# Nanobody substitutions against a HigA-family antidote protein

The target is the HigA-family addiction module antidote protein from Pseudidiomarina.

Target sequence: MTKQFKPTIKRRIRHPGEIFKQQFIVRYNLKIQDAANKLHINRVQLSRFLNGHDAVTVTLARKLEVATNVSAEYWLNRQARFNLHEAQRQQHEVQAESLFG

Starting nanobody, numbered sequentially rather than by an antibody scheme: QVQLQESGGGLVQAGGSLRLSCAAAGRIDSSYTMGWFRQAPGKEREFVGTMNWKDGSTYYADSVKGRFIISRDNAKNTVYLQMNSLKPEDTAVYYCAALRFDLERDILIDYWGQGTQVTVSS

A model of the two together, with the target as the first chain:
């Protein structure tokens, strides 16, 4: 019998730093300095990422893949999804026209 | 659909050694991280250590670093916890876990064994 996670109400779009904090840092009760050491980044850089102040770079995404076994592509895609959601929430108008008329 | 069974727990004197085994039934692939956790009476379950199934890399809690060693036998689909230099404060029920990140829901899904008791006498 398969143990399935019960569906929940759709969560808000989260910054990848929040996902990493909640699912890895908090879940494993890790010290921020220890996590920064394992990622080979300084504590300030990690803290900014965890709080949603810094975007995932390709370099950070690759480090997260090694540390979490979650692909670099996942982390980059979550950053892109967050960025698009924030632009939509702020109702930024985009000026463009169809290429075909 | 991972089923996990721990074995190898028991009573041991302080300073002694014990090896726990965790046999996995079901699909374990490179997307999993295997882990050991423990829970002493009246305390919250705490992290002991993990092994990334993809490359075998390990990570340990500070309280056990240097004393505990996680290893595996891929052919038997089994992960081990070698516990050396045991202390009375290592007394706990030890749980094996298989962890997989759900990319669609952005959550870490876990599967747990029943646990095996380790008691370290002073």
């Amino acid at each position: 019998m398969t143990k399935q996670f019960k569906p929940t109400i759709k969560r808000r779009i989260r910054h990848p730093g929040e996902i990493f904090k909640q699912q890895f840092i908090v879940r494993y009760n890790l010290k921020i300095q220890d996590a920064a050491n394992k990622l080979h980044i300084n504590r300030v850089q990690l803290s900014r990422f965890l709080n949603g102040h810094d975007a995932v770079t390709v370099t950070l995404a690759r480090k997260l893949e090694v540390a979490t076994n979650v692909s670099a592509e996942y982390w980059l895609n979550r950053q892109a999804r967050f960025n698009l959601h924030e632009a939509q929430r702020q109702q930024h108008e985009v000026q463009a026209e169809s290429l075909f008329g | 659909q991972v089923q996990l069974q721990e074995s190898g727990g028991g009573l041991v004197q302080a300073g002694g050694s014990l090896r726990l085994s965790c046999a996995a039934a079901g699909r374990i692939d490179s997307s999993y991280t295997m882990g050991w956790f423990r829970q002493a009476p009246g305390k919250e379950r705490e992290f002991v250590g993990t092994m990334n199934w993809k490359d075998g890399s390990t990570y340990y809690a500070d309280s056990v670093k240097g004393r505990f060693i996680i290893s595996r036998d891929n052919a038997k689909n089994t992960v081990y916890l070698q516990m050396n230099s045991l202390k009375p404060e290592d007394t706990a029920v030890y749980y094996c876990a298989a962890l997989r990140f759900d990319l669609e829901r952005d959550i870490l899904i876990d599967y747990w064994g029943q646990g095996t008791q380790v008691t370290v006498s002073s």

All structures and binding effects here come from computation, not measurement.

## Aspartate in place of Glu104

Does aspartate in place of the binder's Glu104 give a better, worse or equivalent binder? Equivalent, by prediction. Either acid at this CDR3 position only grazes the target's Arg78, so shortening the side chain has little to disturb.

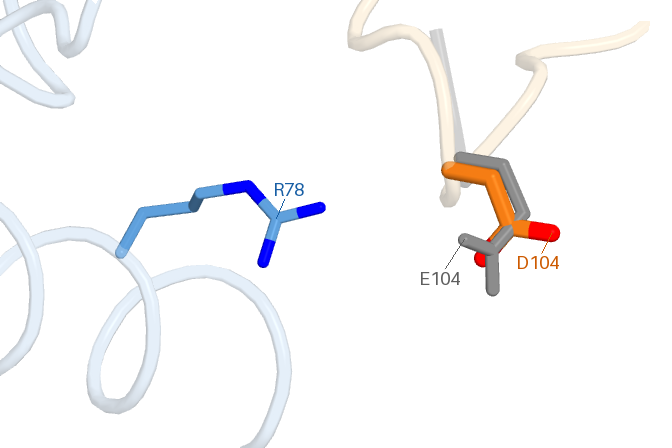
Aspartate in place of Glu104 near Arg78, with the old side chain gray, the new one orange and target residues blue. Only one of the repeated predictions is pictured each time, with dashes for its possible hydrogen bonds; the text follows the consensus of the predictions, so the two can differ.

## Glutamate in place of Asp106

With glutamate in place of the binder's Asp106, does binding go down? Yes, it is predicted to fall. In CDR3, Asp106 forms a salt bridge with the target's Arg78, hydrogen-bonds to Tyr74, rests against Ile19 and makes a backbone hydrogen bond with Arg14.

Glutamate keeps the Arg78 bridge and Tyr74 bond, and even adds a bridge to Arg14. However, the Ile19 contact and the backbone bond to Arg14 disappear, as does the backbone bond between binder Leu103 and target Arg78. The extra methylene probably nudges the loop out of place.

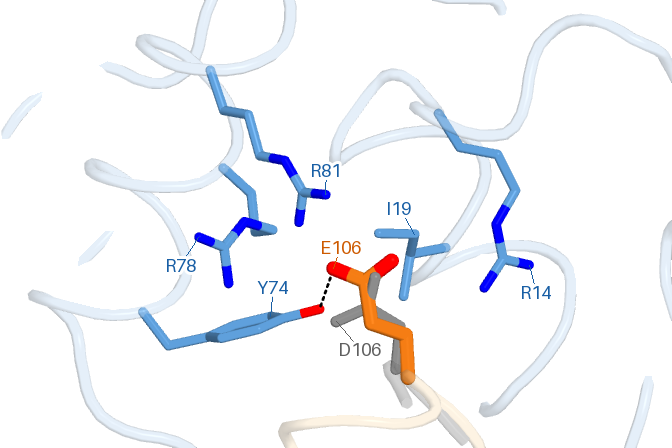
Glutamate in place of Asp106, with the target's Arg14, Ile19, Tyr74, Arg78 and Arg81.

## Glutamate in place of Leu108

How does glutamate in place of the binder's Leu108 change binding? It erodes predicted binding severely. This CDR3 leucine lies against the target's Arg27 and Tyr28 and makes backbone hydrogen bonds with Gln23 and Arg27. The variant cannot be placed reliably on the target, so its contacts are unknown. A charge probably suits this greasy spot poorly, despite the nearby arginine.

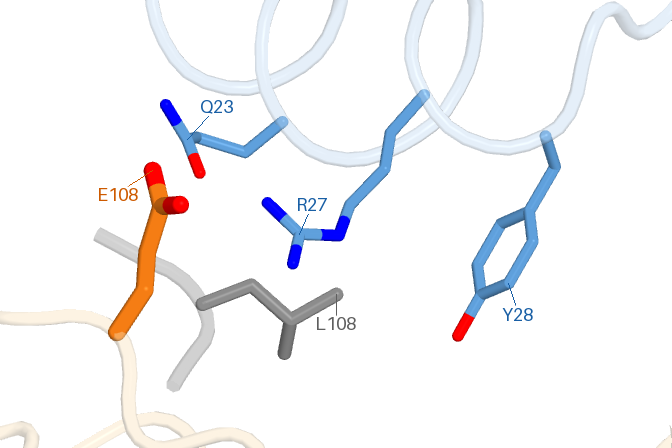
Glutamate in place of Leu108, overlaid on the baseline's pose beside the target's Gln23, Arg27 and Tyr28.

## Proline in place of Leu103

Is proline in place of the binder's Leu103 an improvement? Yes, predicted binding improves, and this design becomes the baseline. Both residues sit against the target's Tyr74 and make a backbone hydrogen bond with Arg78, so the contacts do not explain the gain. Proline's ring may hold CDR3 in a shape that already fits.

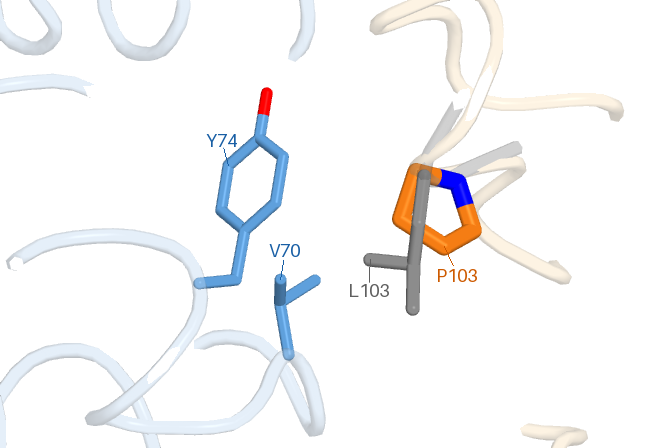
Proline in place of Leu103, with the target's Val70 and Tyr74.

## Serine in place of Tyr59

Is the effect of serine in place of the binder's Tyr59 positive, negative or null? Positive for predicted affinity, so serine joins Pro103 in the baseline. The CDR2 tyrosine has no lasting target contact, whereas serine hydrogen-bonds to the target's Lys38. The smaller residue may allow a closer approach, apparently worth the cost of bringing the binder's Lys65 near that same positive charge.

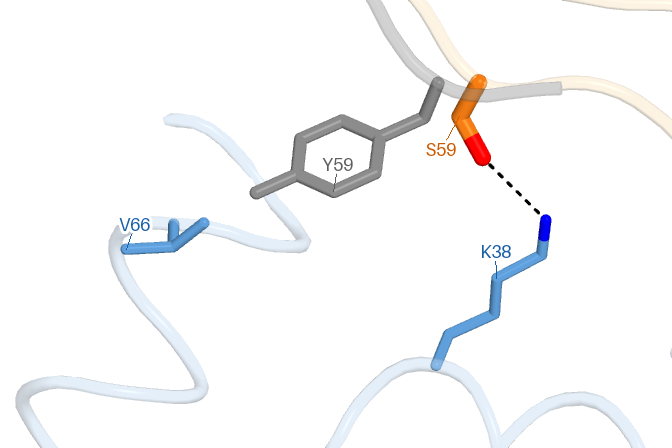
Serine in place of Tyr59, with the target's Lys38 and Val66.

## Glutamate in place of Asp110

What does glutamate in place of the binder's Asp110 do to affinity? It leaves predicted affinity about the same, and aspartate stays. Both CDR3 acids form a salt bridge with the target's Arg27 and a hydrogen bond with Tyr28, and glutamate also leans on that ring.

Elsewhere, binder Lys54 gains a bridge to target Glu65, while the binder's Glu44, Tyr60 and Leu99 lose contacts with Asn29, Lys38 and Tyr28, respectively. These changes may cancel out.

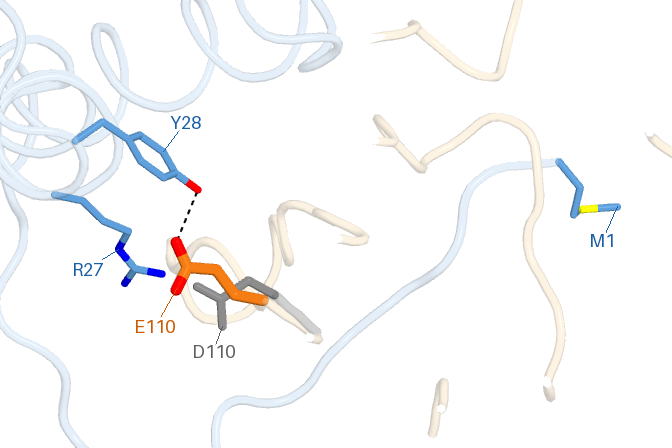
Glutamate in place of Asp110, with the target's Arg27 and Tyr28.

## Arginine in place of Thr33

Is the binder better, worse or equivalent with arginine in place of its Thr33? Worse, by prediction. The CDR1 threonine just brushes the target's Asn69. Arginine reaches along Val66, Ala67, Thr68 and Asn69 without engaging any firmly. The contacts give no clear cause, though a bulky charge without a partner may be a burden.

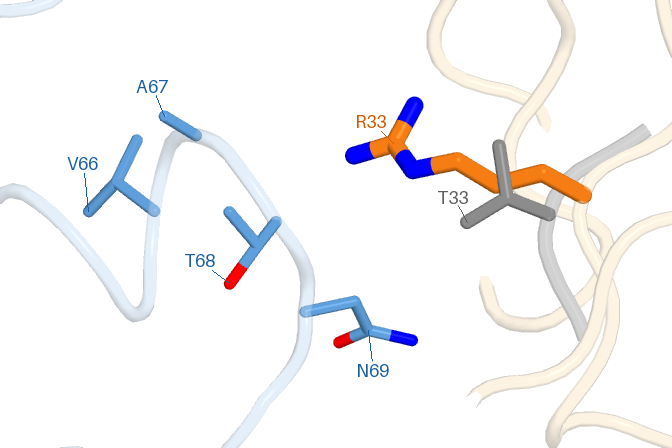
Arginine in place of Thr33, with the target's Val66, Ala67, Thr68 and Asn69.

## Valine in place of Leu108

Does binding drop with valine in place of the binder's Leu108? Yes, predicted binding drops sharply. In the current baseline, leucine nestles against the target's Phe24 and Tyr28, with backbone bonds to Gln23 and Arg27. The valine variant yields no trustworthy bound arrangement. Hydrophobicity alone seems insufficient: valine is shorter and branches next to the backbone, so it may fail to reach the rings.

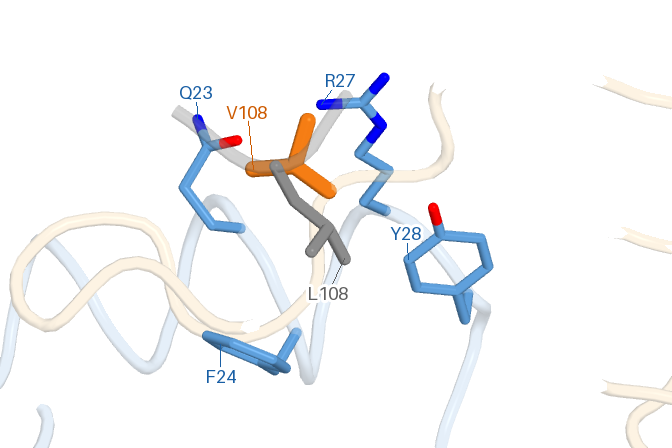
Valine in place of Leu108, overlaid on the baseline's pose beside the target's Gln23, Phe24, Arg27 and Tyr28.

## Leucine in place of Phe101

How does leucine in place of the binder's Phe101 affect binding? It weakens predicted binding. This CDR3 phenylalanine fills a largely hydrophobic pocket lined by the target's Ile19, Gln23, Phe24, Val70 and Tyr74. Leucine retains only Val70 and Tyr74 and probably underfills the space. A salt bridge gained between binder Lys54 and target Glu65 does not make up the difference.

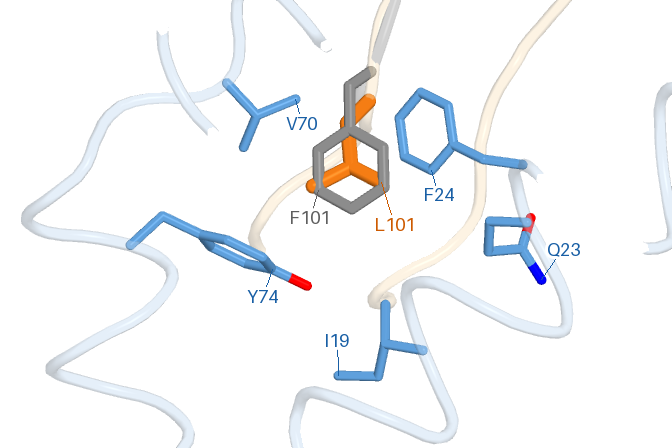
Leucine in place of Phe101, with the target's Ile19, Gln23, Phe24, Val70 and Tyr74.

## Serine in place of Tyr111

Does serine in place of the binder's Tyr111 improve binding? No, predicted binding is neither better nor worse. Neither residue at the end of CDR3 keeps a consistent hold on the target, so the ring appears dispensable.

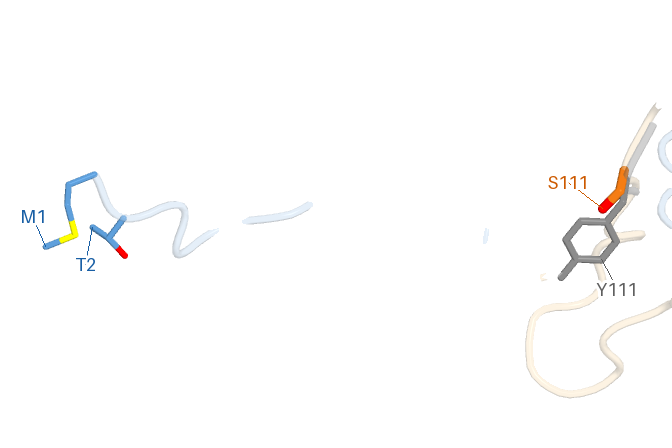
Serine in place of Tyr111, with the target's Met1 and Thr2.

## Tyrosine in place of Ser30

Is the effect of tyrosine in place of the binder's Ser30 positive, negative or null? Essentially null for predicted affinity. The CDR1 serine makes a backbone hydrogen bond with the target's Asn69, which tyrosine merely skims. That bond seems to contribute little.

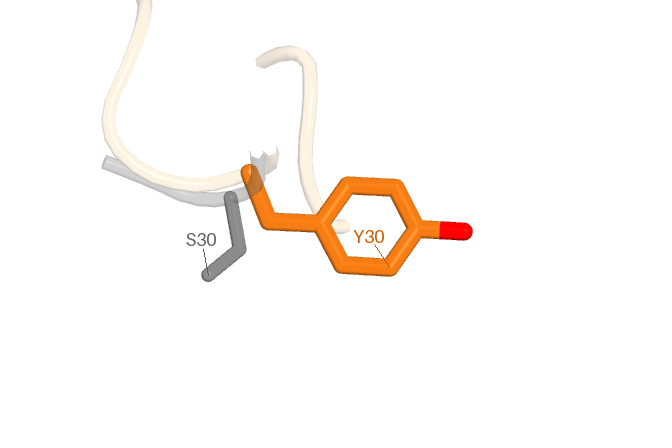
Tyrosine in place of Ser30, with no target residue near enough to be drawn.

## Proline in place of Arg105

What happens to affinity with proline in place of the binder's Arg105? Predicted affinity falls steeply. The CDR3 arginine only grazes the target's Arg14, while proline settles against Arg11. Binder Glu104 gains a bridge to target Arg78 and binder Asp106 presses on Tyr74, but binder Ser59 loses its bond to Lys38.

These shifts do not readily explain so large a loss. Proline restricts the backbone and lacks an amide hydrogen, so it may distort the loop beside Asp106.

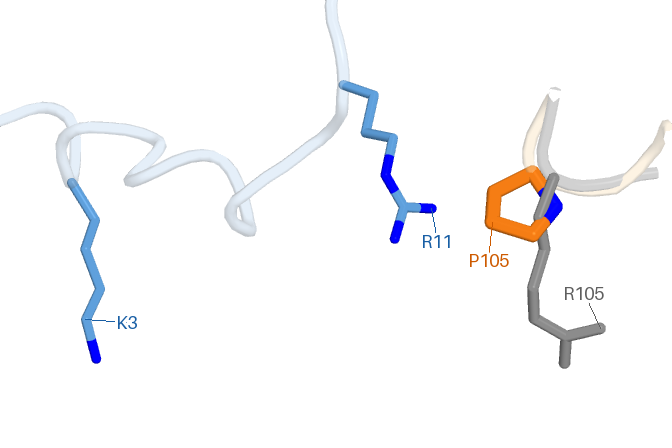
Proline in place of Arg105, with the target's Lys3 and Arg11.

## Isoleucine in place of Leu99

Does isoleucine in place of the binder's Leu99 make a better, worse or equivalent binder? About equivalent, as modelled. Either isomer at this CDR3 position rests on the target's Tyr28, and binder Leu108 picks up contact with Arg27. Similar size and hydrophobicity apparently suffice here.

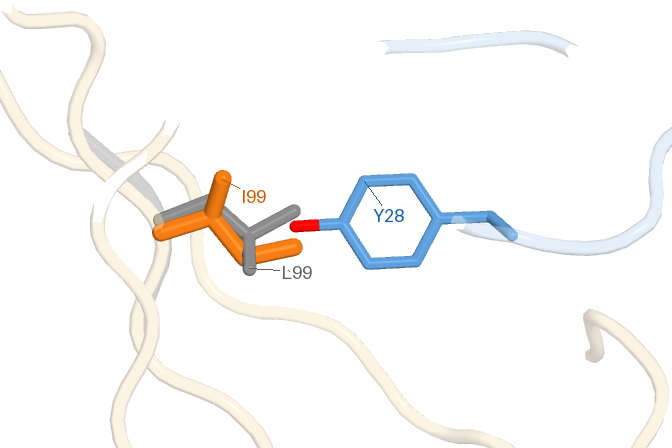
Isoleucine in place of Leu99, with the target's Tyr28.

## Isoleucine in place of Arg105

Does binding decline with isoleucine in place of the binder's Arg105? No, it is expected to stay level. Like arginine, isoleucine makes only glancing contact with the target's Arg14. The positive charge thus seems unnecessary, supporting the idea that proline's problem lies in the backbone.

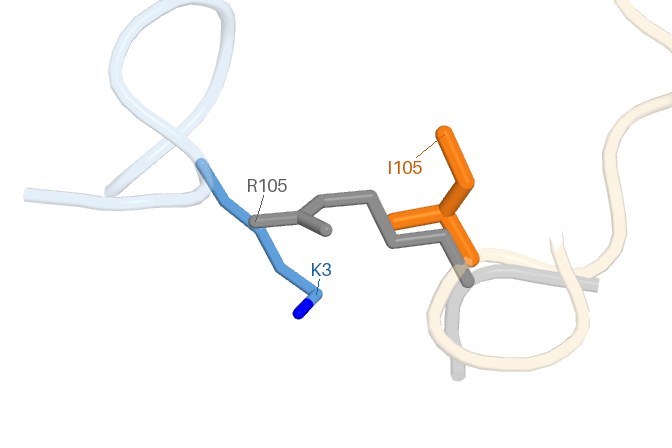
Isoleucine in place of Arg105, with the target's Lys3.

## Glutamine in place of Tyr111

How does glutamine in place of the binder's Tyr111 change binding? It leaves predicted binding much as it is. Glutamine, like tyrosine and serine, finds no stable partner on the target. A salt bridge appears between binder Asp106 and target Arg81, without evident benefit.

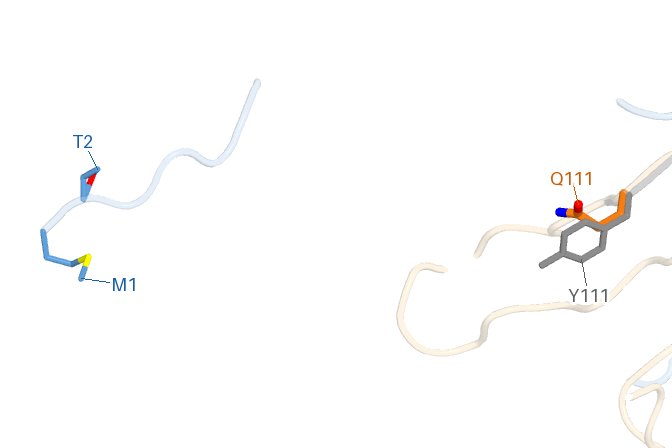
Glutamine in place of Tyr111, with the target's Met1 and Thr2.

## Tyrosine in place of Phe101

Is tyrosine in place of the binder's Phe101 an improvement? No, it is a large regression in predicted binding. The ring still meets the target's Gln23, Phe24, Val70 and Tyr74, but loses Ile19. Neither a new hydrogen bond to Tyr74 nor added contact between binder Leu108 and target Arg27 compensates. The pocket probably has little room for a polar hydroxyl, just as it seems too roomy for leucine.

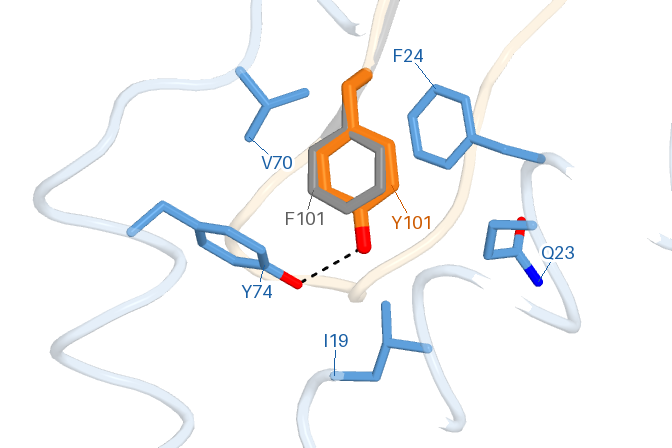
Tyrosine in place of Phe101, with the target's Ile19, Gln23, Phe24, Val70 and Tyr74.

## Methionine in place of Leu108

Is the effect of methionine in place of the binder's Leu108 positive, negative or null? Strongly positive for predicted affinity, and this step sets a new baseline. Methionine preserves the backbone bonds to the target's Gln23 and Arg27 and the contacts with Phe24 and Tyr28, while also lying along Arg27. In the framework, binder Arg45 gains a backbone hydrogen bond with target Asn29.

A long, flexible, nonpolar chain probably molds to this surface in a way that short valine and charged glutamate cannot.

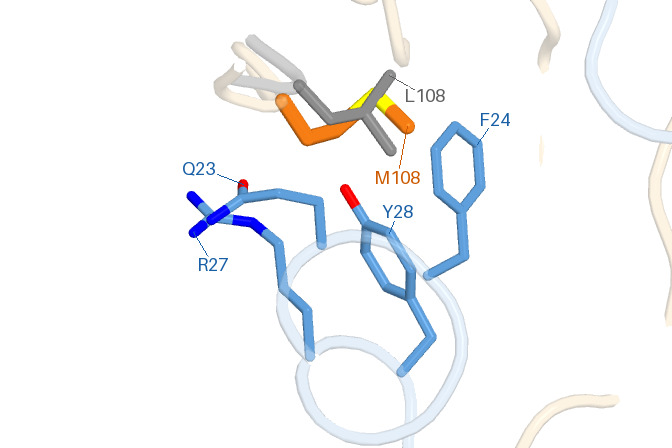
Methionine in place of Leu108, with the target's Gln23, Phe24, Arg27 and Tyr28.

## Histidine in place of Ser31

What does histidine in place of the binder's Ser31 do to affinity? It makes little predicted difference, and serine stays. Both residues only brush the target's Asn69, again suggesting that this part of CDR1 is peripheral.

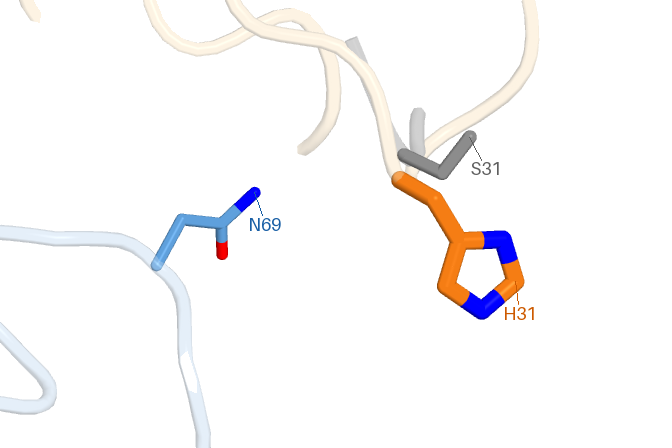
Histidine in place of Ser31, with the target's Asn69.

## Tryptophan in place of Leu99

Is the binder better, worse or equivalent with tryptophan in place of its Leu99? Worse, by prediction. Tryptophan still contacts the target's Tyr28, but binder Tyr60 loses its backbone hydrogen bond with target Lys38. Since isoleucine is tolerated, the bulky ring system may be shifting how the nanobody sits.

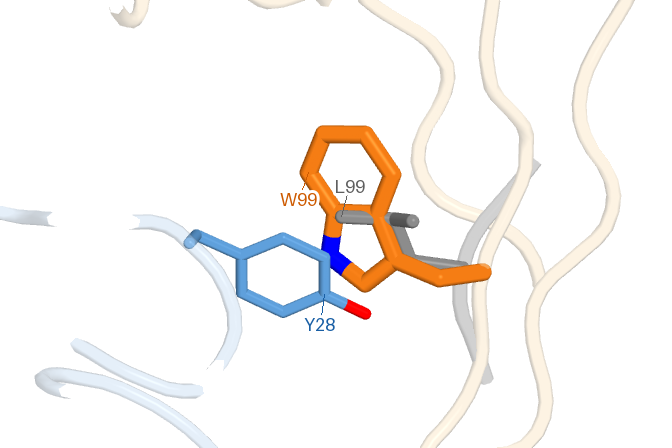
Tryptophan in place of Leu99, with the target's Tyr28.

## The resulting design

The best design carries three substitutions: serine in place of Tyr59, proline in place of Leu103 and methionine in place of Leu108. It is predicted to bind far better than the starting nanobody, with a confidently modelled interface.

Final sequence: QVQLQESGGGLVQAGGSLRLSCAAAGRIDSSYTMGWFRQAPGKEREFVGTMNWKDGSTSYADSVKGRFIISRDNAKNTVYLQMNSLKPEDTAVYYCAALRFDPERDIMIDYWGQGTQVTVSS

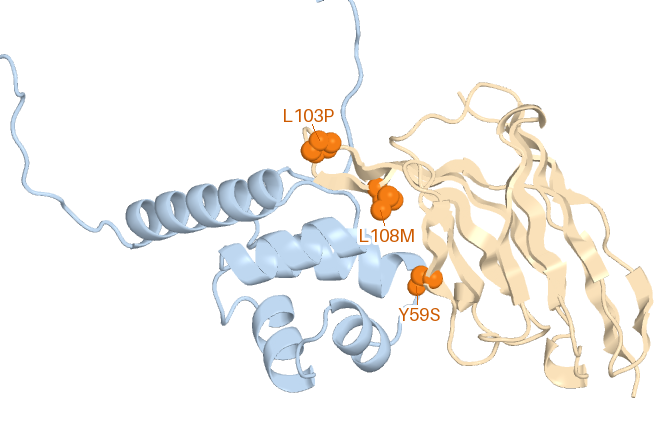
The whole final complex, with the target pale blue, the binder pale orange and side chains that differ from the start as orange spheres.

## What this target wants from a binder

The predictions favor an interface carried by CDR3. They call for phenylalanine at binder position 101, in the pocket around the target's Ile19, Phe24, Val70 and Tyr74, and a long, flexible hydrophobe, methionine, at 108 against Phe24, Arg27 and Tyr28. The target's Tyr28 also takes leucine or isoleucine at binder position 99, with support from framework Phe37 and Trp112.

Acids suit the target's arginines: aspartate at binder position 106 for Arg78, and either acid at 110 for Arg27. Proline is favored at 103 beside the target's Tyr74, and serine at 59 beside Lys38. Binder positions 30, 31, 104 and 111 tolerate the substitutions tried.

The predictions argue against leucine or tyrosine at binder position 101, valine or glutamate at 108, a longer acid at 106, proline at 105, tryptophan at 99 and arginine at 33. At the central positions, they favor a close fit in size and shape over an extra hydrogen bond or salt bridge.